Q: The target is a winged helix-turn-helix domain-containing protein from Planctomycetia, possibly just one domain of it.

Target sequence: MSAEIESHQVESIGVVAGVVWQYLSEHEPVTLSKLSREIEAPRDLVMQAVGWLGREGKIEFHQGSRSKLISLVKE

Starting nanobody, numbered sequentially like the target: QVQLQESGGGLVQAGGSLRLSCAVSGSTSDIFSLDWYRQAPGKQRELVASLTSFGGPTYADSVKGRFTITRDNAKNTVYLQMNSLKPEDTAVYYCHAFRLERGSRLRLSNYWGQGTQVTVSS

A: Every structure and binding outcome here is a computed prediction, not an experimental measurement.

Q: Does N110A strengthen the nanobody's binding to the target?

A: No, predicted binding stays about the same. The starting design has no reliable docking position, and the mutant's alanine, in CDR3, makes no consistent contact with the target. The start remains the running best.

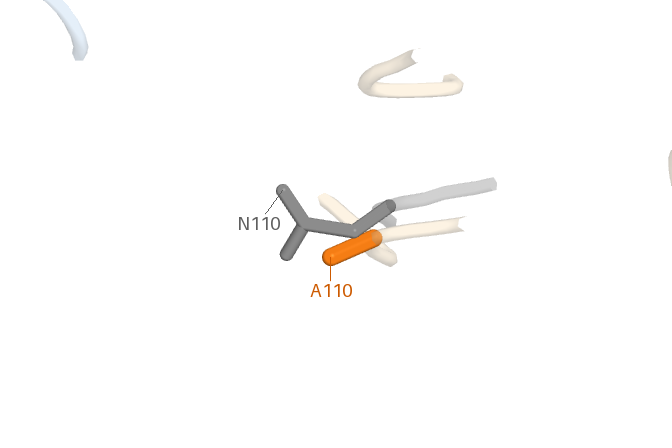
N110A, with no target residue near enough to draw; close-ups show old side chains in gray, new ones in orange and target residues in blue. Here and below, any dashes link polar atoms that lie close in one sampled model; some don't hold up in repeat predictions, and the text doesn't count them.

Q: Is R107G a favourable change?

A: Yes, it is predicted to be favourable, and this mutant becomes the running best. The nanobody now settles into a defined position, with G107 in CDR3 just grazing target E40. Glycine offers almost no surface itself, so its small size or backbone freedom may help its neighbours fit against the target.

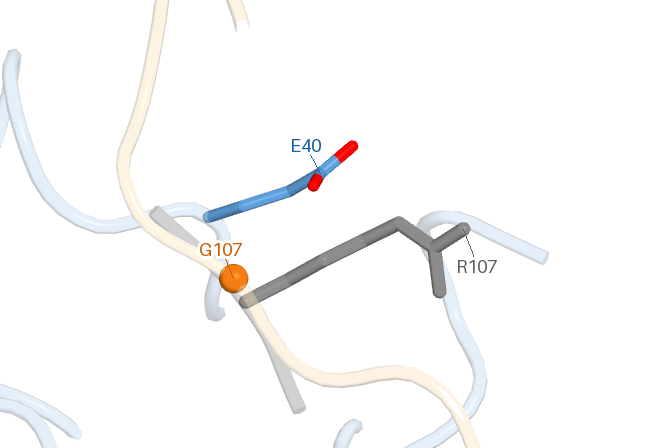
R107G beside target E40.

Q: With G107 in place, how's binding affected by N110A?

A: Hardly at all, in the prediction. Neither asparagine nor alanine keeps a contact with the target, so there seems little to gain or lose. The running best is unchanged.

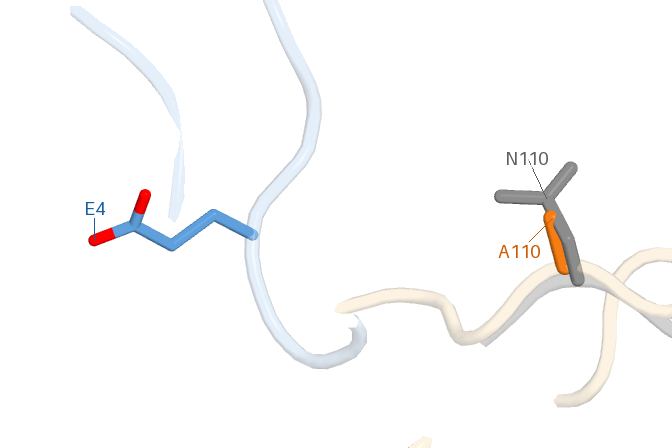
N110A with target E4.

Q: Does F32S+F54R+L106V strengthen binding?

A: No, predicted binding gets far weaker, and the mutant has no dependable placement. In the running best, F32 in CDR1 lies against target G18, and F54 in CDR2 against target G18 and W21. L106 in CDR3 touches target V19, Y23 and I39 while forming backbone-to-backbone hydrogen bonds with target E38 and E40. All three substitutions reduce hydrophobic surface, a plausible cause, but their effects cannot be separated here.

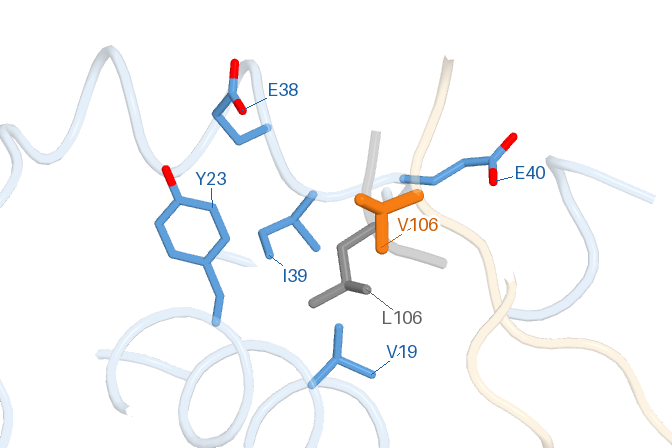
L106V laid onto the earlier pose, with target V19, Y23, E38, I39 and E40.

Q: Is R105Q favourable for binding?

A: No, it is predicted to be strongly unfavourable. R105 in CDR3 hydrogen-bonds to the backbone of target R37 and I39 and rests along target E38, I39 and E40. With glutamine, the docking becomes uncertain. The shorter, neutral side chain probably lacks the reach and charge that suit this acidic helix end, so R105 stays.

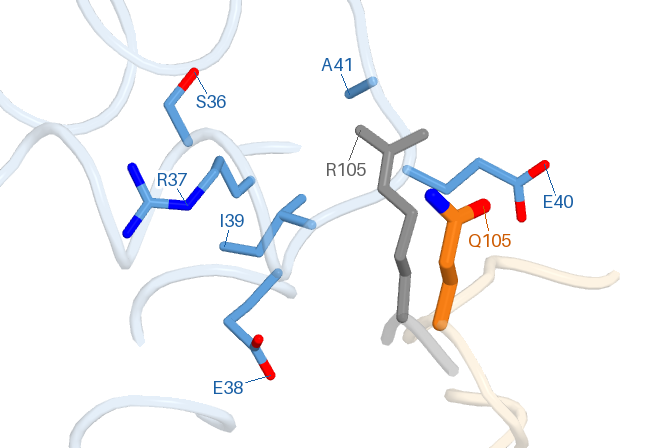
R105Q with target residues S36 through A41.

Q: How's binding affected by F54R alone?

A: Very negatively, according to the model, which no longer finds a convincing arrangement. The nanobody's F54 covers target G18 and W21, where glycine's lack of a side chain leaves room for a nonpolar group against the helix. A charged arginine likely suits that patch poorly. This substitution is enough for a large predicted loss without F32S or L106V.

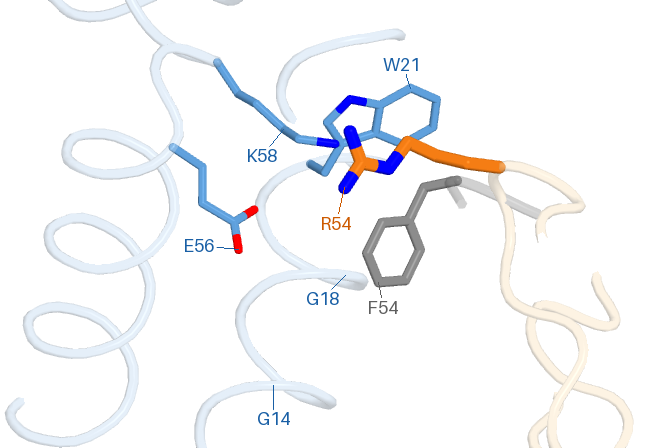
F54R laid onto the earlier pose, with target G14, G18, W21, E56 and K58.

Q: Does G107L+S109P+N110D strengthen binding?

A: No, predicted binding gets much weaker, with no reliable docking. Of these CDR3 residues, only G107 reaches the target in the running best, brushing its E40. Leucine adds bulk, proline restricts the backbone, and aspartate brings negative charge toward an acidic target. Any of these could contribute, and none is carried forward.

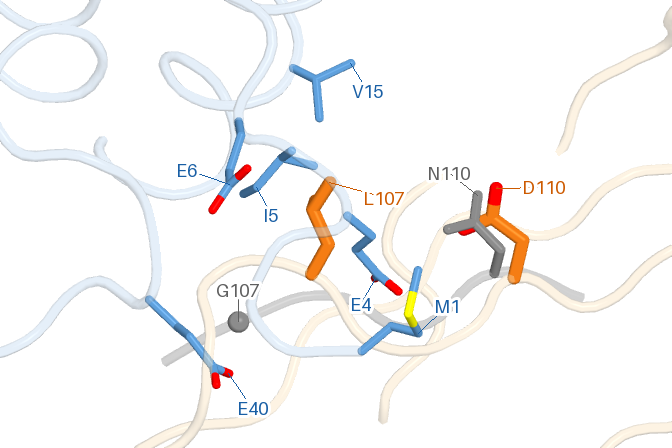
G107L and N110D laid onto the earlier pose, with target residues including E4, E6, V15 and E40.

Q: Is L108M a favourable change?

A: No, it is markedly unfavourable in the prediction. L108 in CDR3 sits against target V19, whereas the methionine mutant cannot be placed with confidence. Leucine's branched shape may fit better than a flexible chain, but that contact does not explain so large a loss from so mild a substitution.

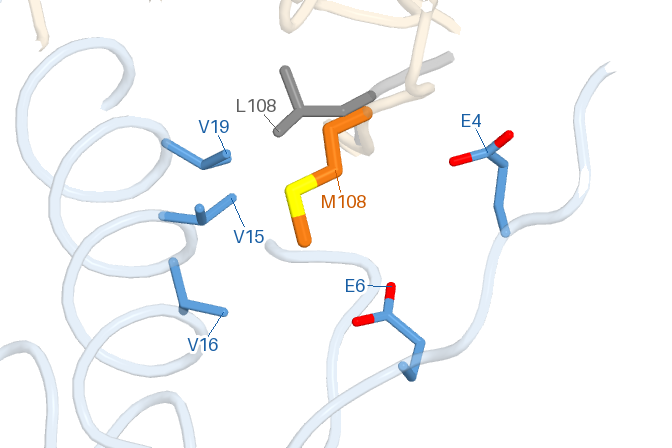
L108M with target E4, E6, V15, V16 and V19.

Q: How's binding affected by G107S?

A: Negatively, the model predicts. Serine makes fuller contact with target E40 than glycine does, but the nanobody's L106 loses touch with target I39. Even a small side chain here may disturb how the neighbouring residue sits, so G107 stays.

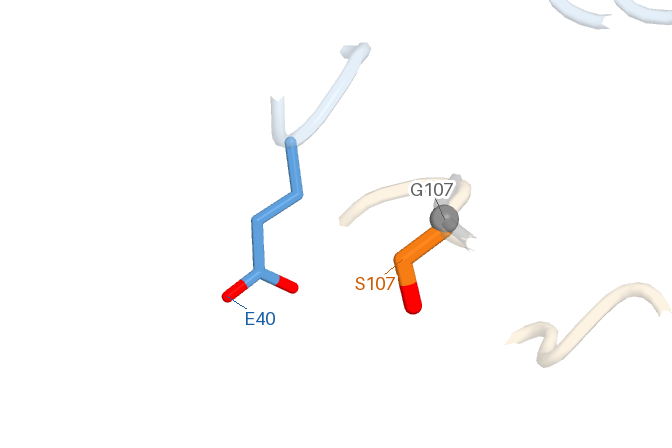
G107S beside target E40.

Q: Does T28I+F54R+G107R strengthen binding?

A: No, predicted binding gets weaker. Position 28 in CDR1 has no lasting target contact as either residue. R54 keeps the contact with target W21 but loses the one with G18. The restored R107 meets target E40 and forms a salt bridge with it, and R105 gains a hydrogen bond to the backbone of target S36.

The loss is smaller than with F54R alone, so the other substitutions may compensate in part. Even with the new bonds, the running best stays ahead.

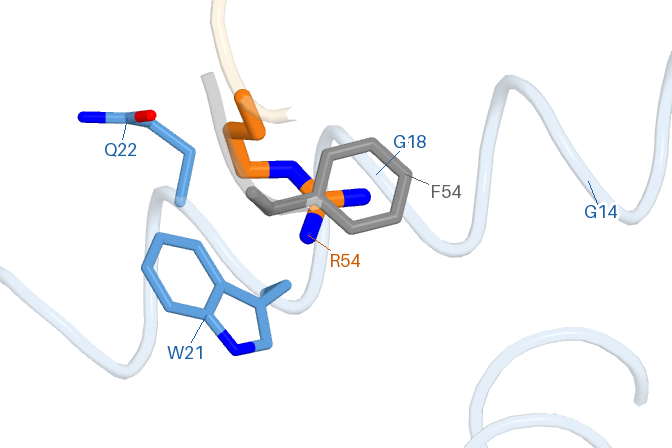
F54R with target G14, G18, W21 and Q22.

Q: Is R102M favourable for binding?

A: No, it is expected to be highly unfavourable. R102 in CDR3 forms a salt bridge with target E26. Methionine is also long but has no charge, and the mutant lacks a settled position, suggesting that the charge pair helps anchor the loop.

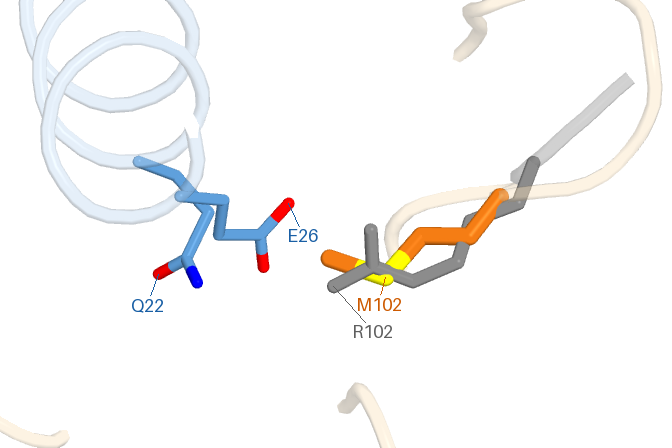
R102M laid onto the earlier pose, with target Q22 and E26.

Q: How's binding affected by F32I?

A: It isn't, really, in the prediction. Isoleucine keeps the contact with target G18 and adds V19. Framework residue L47 gains contact with target E11, and F54 with target A17. However, L106 loses target I39, and the nanobody's D30 comes near the like-charged target E26. These changes may cancel out, and the running best keeps F32.

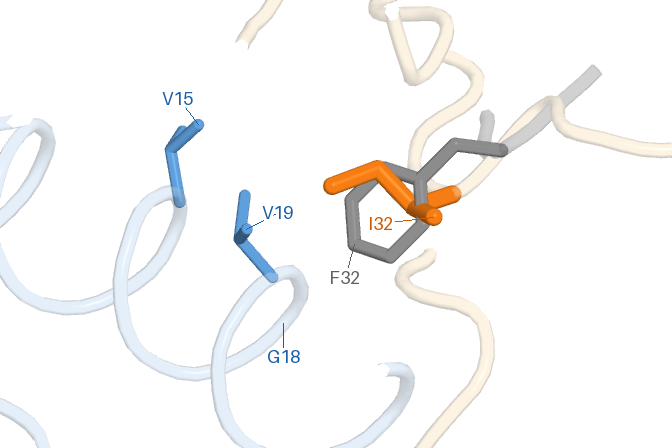
F32I with target V15, G18 and V19.

Q: Does R102Y+G107E+S109T strengthen binding?

A: No, computed binding gets far weaker, and no clear docking emerges. Tyrosine cannot reproduce R102's salt bridge with target E26, and glutamate puts negative charge where G107 grazes target E40. S109 has no regular contact to lose. The result fits the apparent need for charge at 102, though it isolates no single cause.

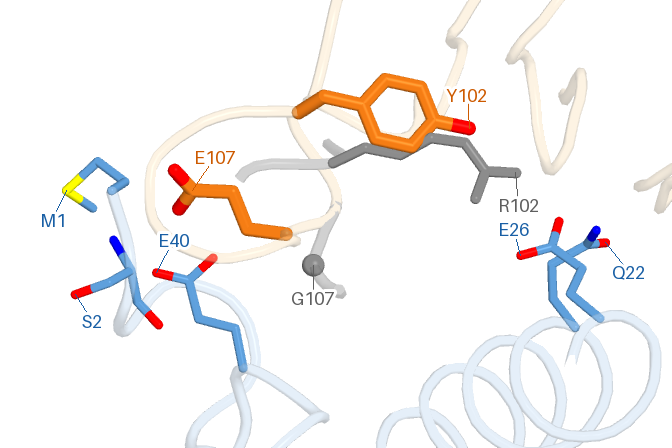
R102Y and G107E laid onto the earlier pose, with target residues including Q22, E26 and E40.

Q: Is L106Y a favourable change?

A: Yes, it is predicted to be favourable, and it joins R107G in the running best. Tyrosine keeps leucine's contacts with target V19, Y23 and I39 and the backbone hydrogen bonds with E38 and E40. It also reaches target H27 and hydrogen-bonds to target E26. A large ring with a polar tip seems well suited to a hydrophobic patch with an acidic rim.

The nanobody shifts as well. Its F32 gains target V19 and Q22, and its T52 gains target V15, while R105 no longer leans on target I39.

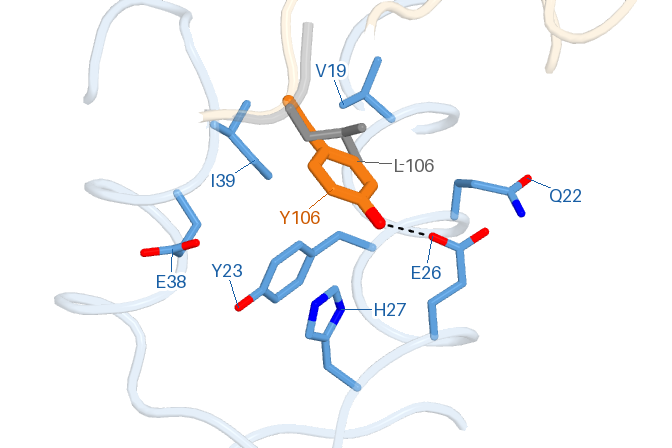
L106Y with target V19, Q22, Y23, E26, H27, E38 and I39.

Q: How's binding affected by S53I+F54M+N110A?

A: Positively, the model predicts, and all three enter the running best. In CDR2, S53 skims target G14 and G18, whereas isoleucine skims only G18. F54, by now touching target A17, G18, W21, L53 and K58, gives way to a methionine that keeps A17, G18 and K58 and adds G14. A110 stays out of contact. Elsewhere, the nanobody's S33 gains target V15, and Y106 settles against target E26 while losing I39.

A flexible nonpolar chain may follow the helix surface well, but no substitution can be credited individually. N110A alone looks neutral in the earlier designs, which points tentatively to the CDR2 pair.

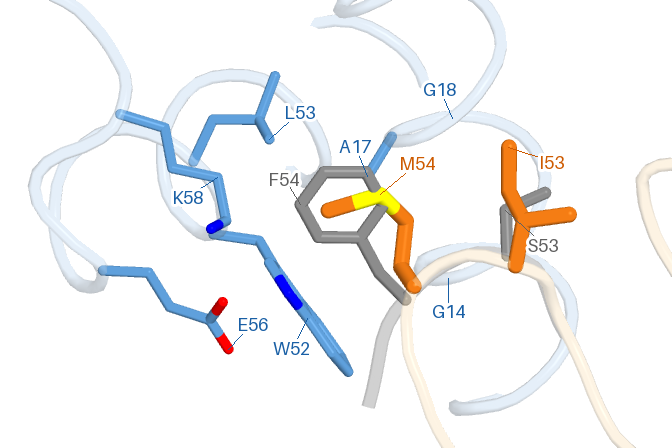
F54M and S53I with target residues including G14, A17, G18, L53 and K58.

Q: Does Y106H strengthen binding?

A: No, predicted binding gets much weaker, and the placement becomes unreliable. The nanobody's Y106 spans target V19, Y23, E26 and H27, hydrogen-bonding to E26 and, through its backbone, to E38 and E40. Histidine is shorter and more polar, so it may provide neither tyrosine's reach nor the hydrophobic cover that leucine also offers. Y106 stays.

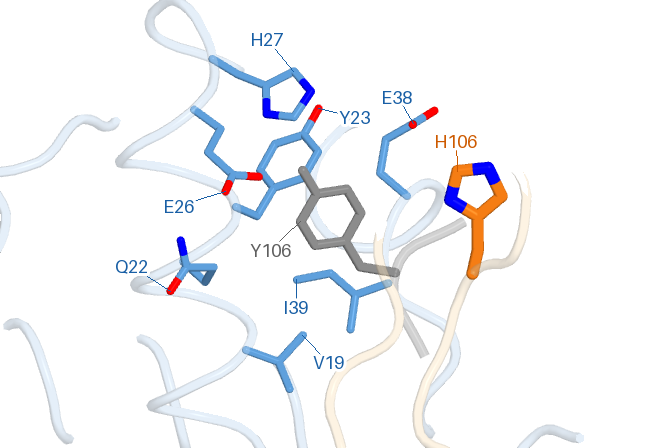
Y106H laid onto the earlier pose, with target residues including V19, Y23, E26 and H27.

Q: Is F98K favourable for binding?

A: No, it is predicted to be unfavourable. F98 in CDR3 rests on target V15, while lysine finds no stable partner. The nanobody's F32 picks up target V15 and R105 regains target I39, but F32 loses target Q22, S33 loses target V15, and L47 loses target E11. A charged side chain probably makes a poor cover for valine, even on an acidic target.

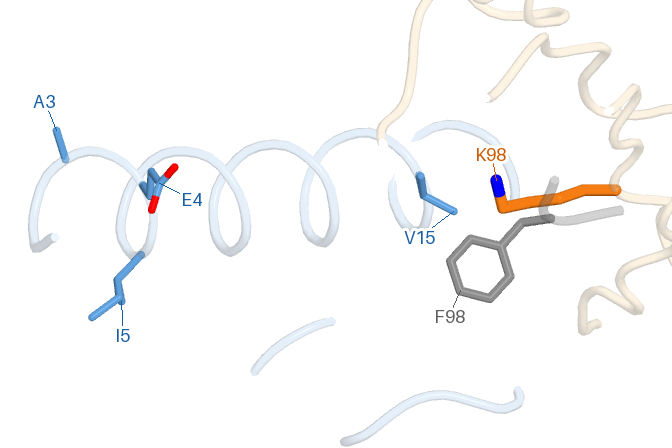
F98K with target A3, E4, I5 and V15.

Q: Which design is best overall?

A: The one carrying S53I+F54M+L106Y+R107G+N110A. Its predicted binding is far better than the start's, and its modelled interface is moderately confident.

Final sequence: QVQLQESGGGLVQAGGSLRLSCAVSGSTSDIFSLDWYRQAPGKQRELVASLTIMGGPTYADSVKGRFTITRDNAKNTVYLQMNSLKPEDTAVYYCHAFRLERGSRYGLSAYWGQGTQVTVSS

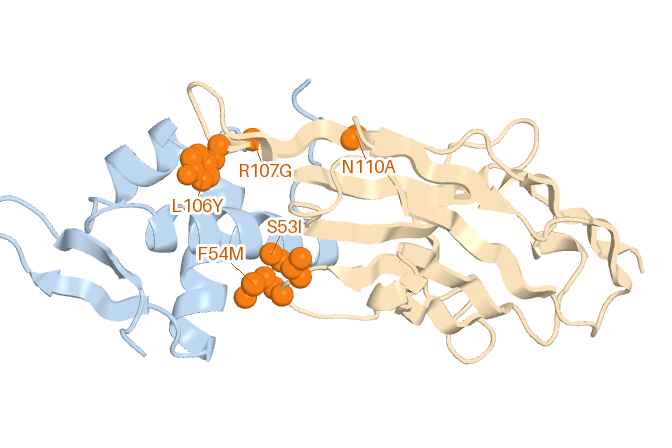
The final complex, with the target in pale blue, the nanobody in pale orange and side chains that differ from the start as orange spheres.

Q: What does this target want from a binder?

A: The predictions favour nonpolar cover along the target helix from G14 to V19. The nanobody supplies it with phenylalanine or isoleucine at 32, methionine or phenylalanine at 54, phenylalanine at 98 and leucine at 108. Its S33, L47, S50, T52, T58 and L100 extend the interface, with T58 hydrogen-bonding to target E11, though none of these is tested by substitution.

In CDR3, they favour arginine at 102 to pair with target E26, and arginine at 105 to bond with the backbone of target R37 and I39. Tyrosine does best at 106, joining the hydrophobic patch to target E26 while its backbone pairs with target E38 and E40. Glycine is preferred at 107, and position 110 appears to accept asparagine or alanine.

They argue against positive charge at 54 or 98, losing either anchoring arginine, histidine at 106, methionine at 108, and adding a side chain at 107 just to gain a contact.